Biochemist: The target is a PaaI family thioesterase from Actinomycetota.

Target sequence: MTEMDEQTRQFLESQGAGELGDRMGIEFTKLSPEHSIARMPAEGNRQPVGLVHGGAYCVIGESLGSVSANIHAVPLGKYAVGVDINATHTRSIREGWVNADCRAVHLGRSMCVHEIVCTDDDGKRLSTIRITNFLKDR

Starting minibinder: VEYGEFSAEVRVVNDGGQRVVSRRLSIRFPVDPRRNGEELAELRAFFYALAARMLRTAARRAR

All structures and binding effects here are computed, not measured.

What's the effect of the binder mutations Pro30→Phe + Arg60→Glu?

Structural biologist: Negative, by prediction. Pro30 rests against the target's Pro33 and Pro75, and Arg60 forms a salt bridge with its Asp22. The variant has no reliable pose, so repulsion between Glu60 and Asp22 is only a possibility. The starting design remains the template for further mutations.

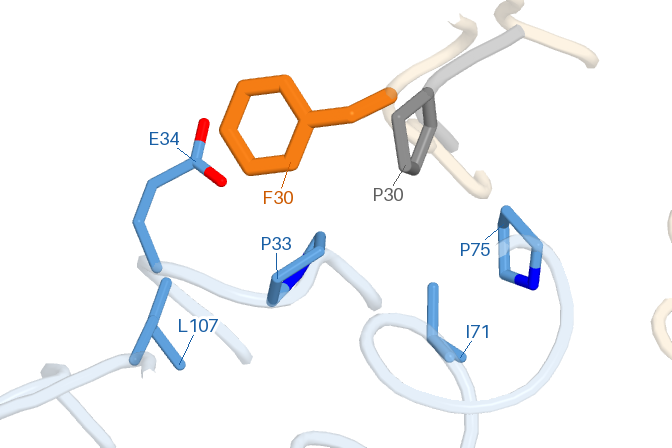
Pro30→Phe near target Pro33 and Pro75, with the old side chain gray, the new one orange and target residues blue. Here and below, any dashes link polar atoms that lie close in one sampled model; the text goes by what most predictions agree on, which may be fewer bonds.

Biochemist: Is Arg24→Thr + Phe46→Ile favourable or unfavourable?

Structural biologist: Favourable in the model, and it becomes the template. Binder position 24 only grazes the target either way. On the binder's helix, Ile46 keeps target Leu12 and Gln15 but gives up Phe11 and Val67, while binder Glu42 gains target Leu12 and Val74. A smaller side chain may let the helix settle differently, though neither mutation is tested alone.

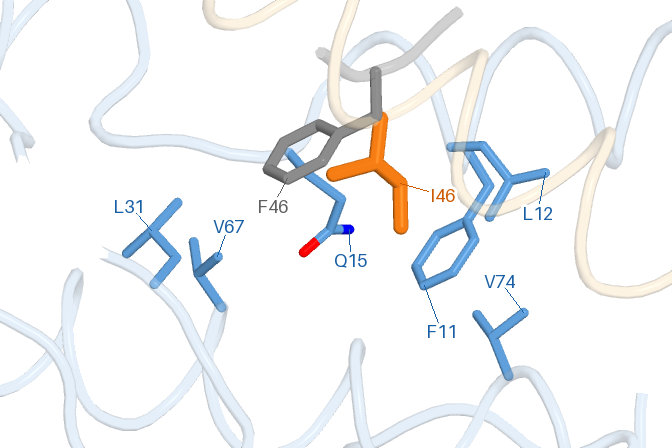
Phe46→Ile among target Phe11, Leu12, Gln15 and Val67.

Biochemist: What verdict would you give Leu50→Phe + Arg53→Gln + Thr57→Gln?

Structural biologist: Favourable; predicted binding goes up, and all three helix mutations join the template. Leu50 touches only target Phe28, whereas Phe50 also reaches Gly16, Ala17, Leu31 and Val67, apparently filling a hydrophobic hollow. Gln53 trades a salt bridge with target Asp22 for hydrogen bonds to the backbone of Ala17 and Ile26. Position 57, previously without a steady partner, now hydrogen-bonds to that aspartate. Any of them could contribute.

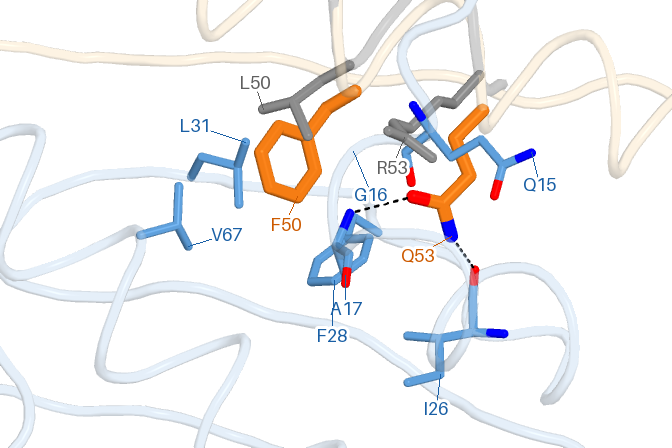
Leu50→Phe and Arg53→Gln with target Gly16, Ala17, Ile26 and Phe28.

Biochemist: Does Arg44→Leu + Ala45→Val favour or disfavour binding?

Structural biologist: It disfavours predicted binding. Binder position 44 makes no lasting contact either way. Val45 picks up target Phe11, but binder Gln57 loses its hydrogen bonds to target Asp22 and replaces Gln53 as the partner of target Ile26. The added bulk may disturb this polar network further along the helix.

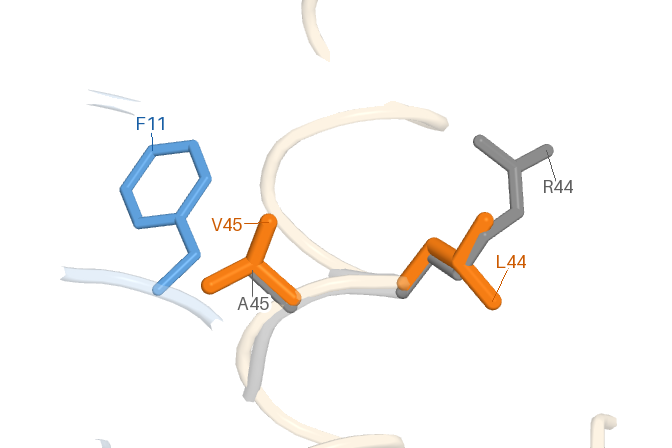
Arg44→Leu and Ala45→Val, shown with target Phe11.

Biochemist: What's the effect of Ile46→Thr + Phe50→Leu + Arg56→Tyr?

Structural biologist: Negative, as modelled. The binder shifts: Thr46 meets target Phe11, and Leu50 lies against target Leu12 and Gln15, outside the hollow. Tyr56 loses the arginine's salt bridge to target Asp22 and hydrogen bond to the Ser14 backbone. Losing both packing and charge pairing may unseat the helix.

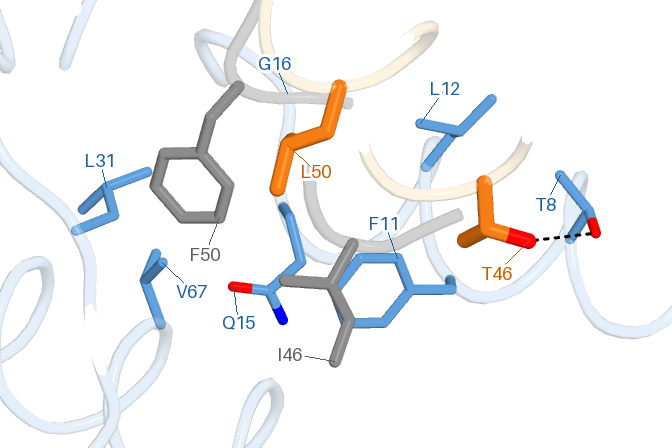
Ile46→Thr and Phe50→Leu near target Phe11, Leu12 and Gln15.

Biochemist: State whether Ile27→Asn + Phe50→Leu is favourable or unfavourable.

Structural biologist: Strongly unfavourable in the prediction, with no dependable pose. Ile27, on the binder's second strand, normally sits against target Leu31 and Ile71. Earlier designs dock with Leu50, so I suspect the polar asparagine on that hydrophobic patch compounds the loss of the ring.

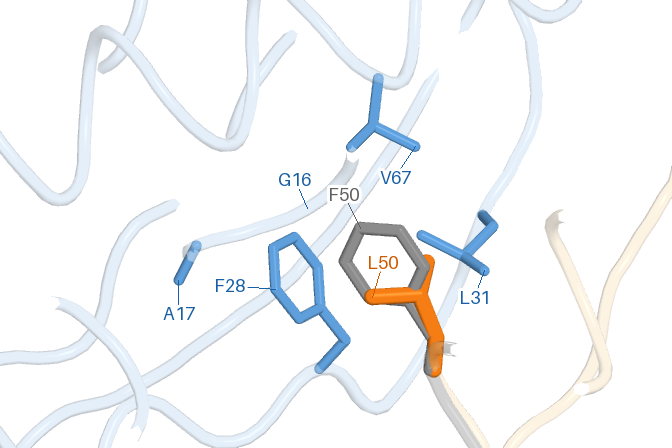
Phe50→Leu with target Phe28, Leu31 and Val67.

Biochemist: Your verdict on Phe50→Lys + Arg56→Met?

Structural biologist: Unfavourable; predicted binding falls sharply. Lys50 still touches target Phe28 and Leu31 and hydrogen-bonds to the Gln15 backbone, but loses Gly16, Ala17 and Val67. A charge probably suits this hollow poorly, and neutral Met56 also forfeits the salt bridge to target Asp22.

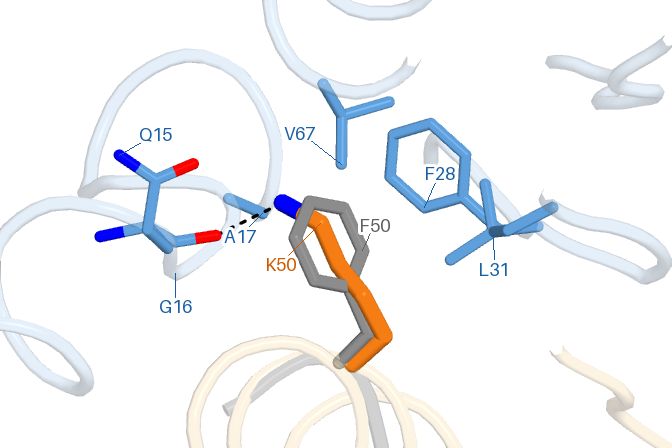
Phe50→Lys with target Gln15, Phe28 and Leu31.

Biochemist: Comment on whether Arg23→Asn + Phe50→Ala + Gln57→Val favours or disfavours binding.

Structural biologist: It heavily disfavours binding in the model. Asn23 loses the strand's salt bridge to target Glu27, Ala50 scarcely reaches target Phe28 and Leu31, and Val57 cannot replace the glutamine's hydrogen bonds to target Asp22. Three attachment points change together, so the blame can't be divided.

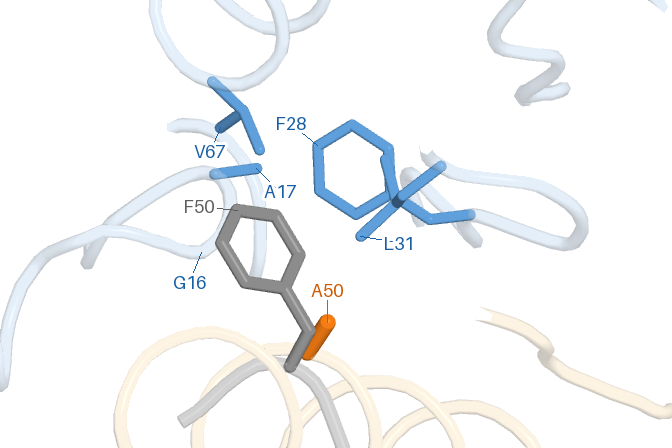
Phe50→Ala with target Phe28, Leu31 and Val67.

Biochemist: What's the effect of Arg23→Tyr + Gln53→Glu + Gln57→Ile?

Structural biologist: Negative, as computed. Tyr23 holds target Glu27 by a hydrogen bond instead of a salt bridge. Glu53 loses the bonds to the target backbone and brings a negative charge near target Asp22, probably repelling it. Ile57 still touches target Gly25, but its side chain cannot hydrogen-bond.

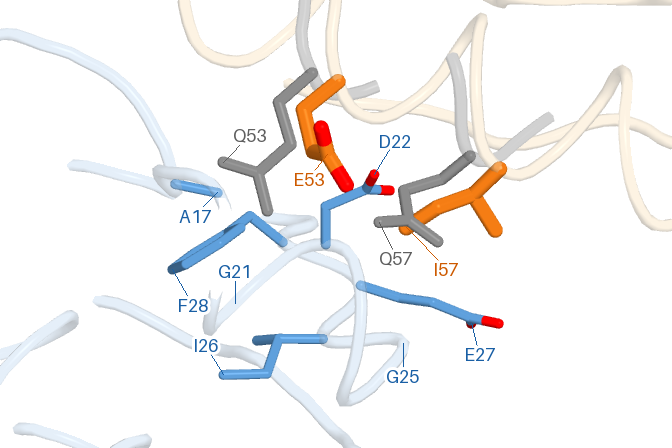
Gln53→Glu and Gln57→Ile near target Ala17, Asp22 and Gly25.

Biochemist: Is Glu42→Asp + Phe50→Thr favourable or unfavourable?

Structural biologist: Unfavourable, by prediction. Asp42 preserves the contact with target Val74 and the salt bridge to Arg138. Thr50 retains only target Phe28 and Leu31, and binder Ala49 loses its backbone hydrogen bond to target Gly16. The missing ring looks the likelier cause.

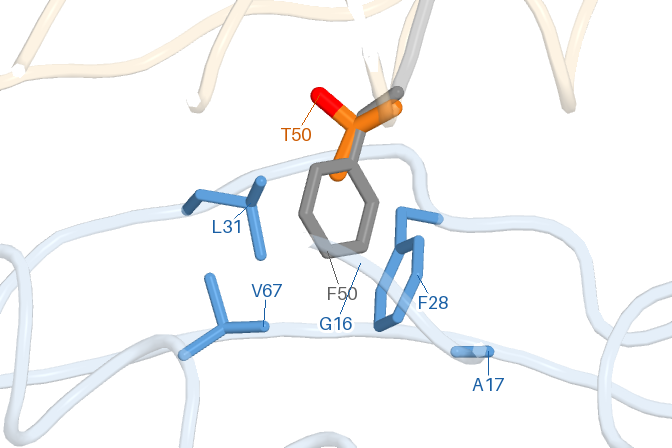
Phe50→Thr with target Gly16, Phe28 and Leu31.

Biochemist: What verdict would you give Arg28→Ser + Gln53→Asn?

Structural biologist: Favourable; modelled binding rises, and this is the new template. Binder position 28 pairs with target Leu31 through its backbone, which serine does too. The shorter Asn53 gives up bonds to the target backbone, instead touching target Ala17 and hydrogen-bonding to Asp22. The helix also gains packing against target Phe11 and Leu12. A neutral amide plausibly suits that acidic neighbourhood, but serine's share is unknown.

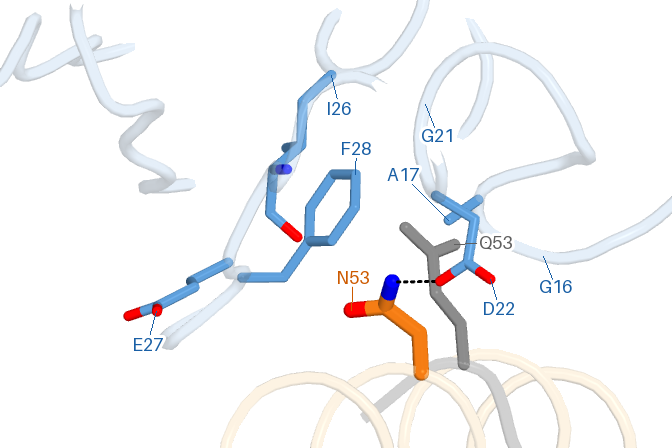
Gln53→Asn near target Ala17, Asp22 and Ile26.

Biochemist: Does Ile27→Ala + Glu42→Met favour or disfavour binding?

Structural biologist: It disfavours computed binding. Ala27 keeps target Leu31 but no longer reaches Ile71. Met42 adds packing against target Phe11 while giving up the salt bridge to Arg138. Either loss could matter.

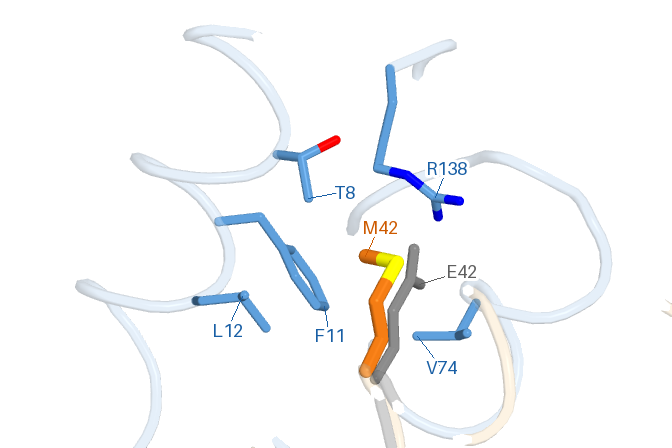
Glu42→Met among target Phe11, Leu12, Val74 and Arg138.

Biochemist: And the effect of Asn36→Ser + Glu42→Met?

Structural biologist: Neutral in the prediction, so the template stays. Binder position 36 has no steady contact before or after. Met42 again exchanges the salt bridge for packing, here against target Thr8, Phe11, Val74 and Arg138. That seems tolerated, pointing to Ile27→Ala as the previous variant's problem.

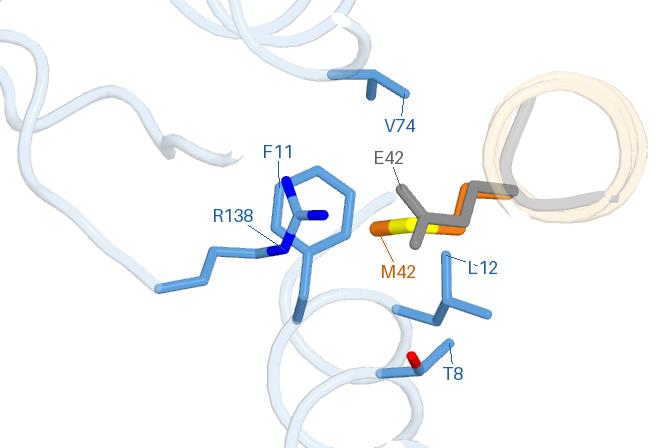
Glu42→Met with target Thr8, Phe11, Val74 and Arg138.

Biochemist: State whether Leu43→Val + Arg56→Phe is favourable or unfavourable.

Structural biologist: Unfavourable, as modelled. Leu43 spans target Ile71 and Val74, while the shorter valine reaches only Val74. Phe56 still lies against target Asp22 but cannot pair with its charge. Both changes plausibly cost something.

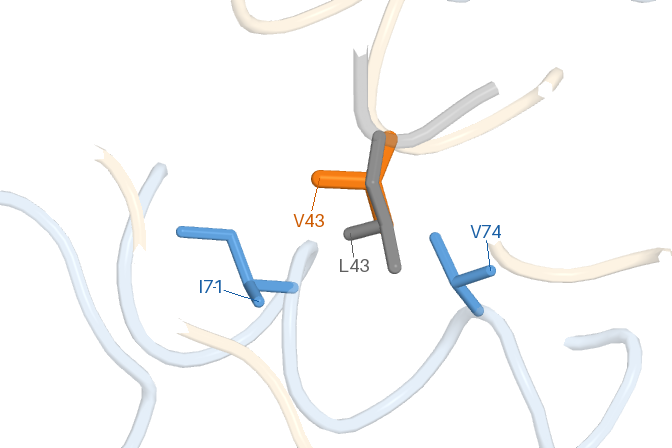
Leu43→Val beside target Ile71 and Val74.

Biochemist: Your verdict on Ile27→Pro + Ala45→Met?

Structural biologist: Unfavourable; expected binding drops steeply, and no trustworthy pose remains to explain it. Proline may distort the strand where Ile27 meets target Leu31 and Ile71, and methionine may crowd the spot where Ala45 touches target Leu12.

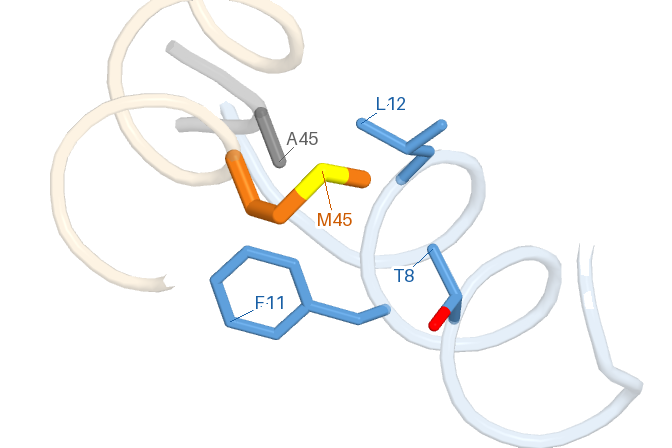
Ala45→Met near target Thr8, Phe11 and Leu12.

Biochemist: Comment on whether Ser28→Pro + Glu39→Asp favours or disfavours binding.

Structural biologist: It strongly disfavours predicted binding, and the binder can't be placed reliably. Ser28 pairs backbone to backbone with target Leu31, and proline, lacking an amide hydrogen, would probably disrupt that pairing. Shortening Glu39 may also loosen the helix's contact with target Val74 and Pro75.

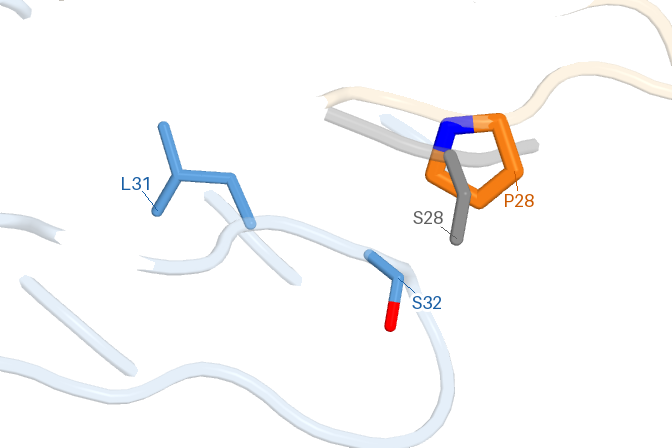
Ser28→Pro beside target Leu31 and Ser32.

Biochemist: What's the effect of Thr24→Arg + Leu25→Ser?

Structural biologist: Negative, and by a wide predicted margin. Restored Arg24 hardly touches the target. Leu25 covers target Phe28, Thr29 and Leu31, whereas serine packs only against Thr29 and adds a hydrogen bond to the Phe28 backbone. Lost hydrophobic cover is the likelier explanation.

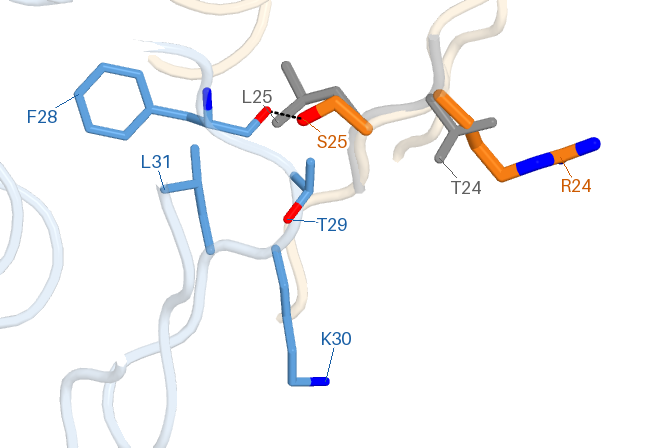
Thr24→Arg and Leu25→Ser along target Phe28, Thr29 and Leu31.

Biochemist: Which design comes out best overall?

Structural biologist: The template carrying Arg24→Thr + Arg28→Ser + Phe46→Ile + Leu50→Phe + Arg53→Asn + Thr57→Gln. It is predicted to bind far better than the start, with a confidently modelled interface.

Final sequence: VEYGEFSAEVRVVNDGGQRVVSRTLSISFPVDPRRNGEELAELRAIFYAFAANMLRQAARRAR

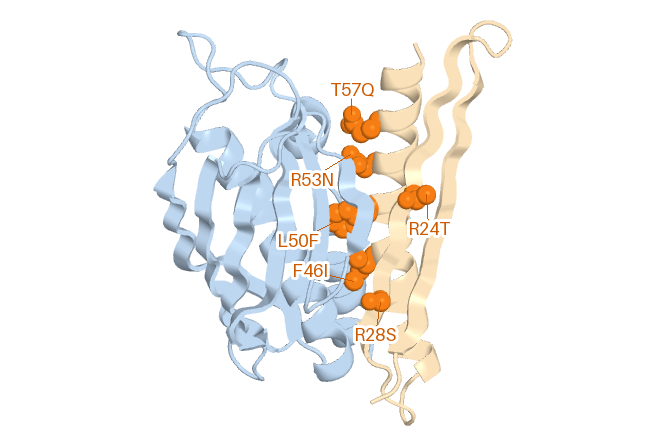
The final complex, with the target pale blue, the binder pale orange and side chains that differ from the start as orange spheres.

Biochemist: So what does this target want from a binder?

Structural biologist: The predictions favour a strand and a helix working together, although the mutations come in groups, so individual roles are inferred. On the strand, binder positions 26 and 28 pair with the backbone of target Thr29 and Leu31, while hydrophobic Leu25 and Ile27 cover target Phe28, Leu31 and Ile71. On the helix, aromatic Phe50 fills the hollow by target Gly16, Phe28, Leu31 and Val67, with binder Leu43 and Ile46 extending the packing.

At the polar edge, they favour neutral amides at binder positions 53 and 57 and arginines at 56 and 60 around target Asp22, plus arginines at 23 and 61 facing target Glu27. Binder position 42 appears to accept glutamate or methionine.

They argue against proline in the pairing strand, small or polar residues at binder positions 25 and 27, smaller or charged replacements for Phe50, and losing Arg56 or placing acidic side chains near target Asp22.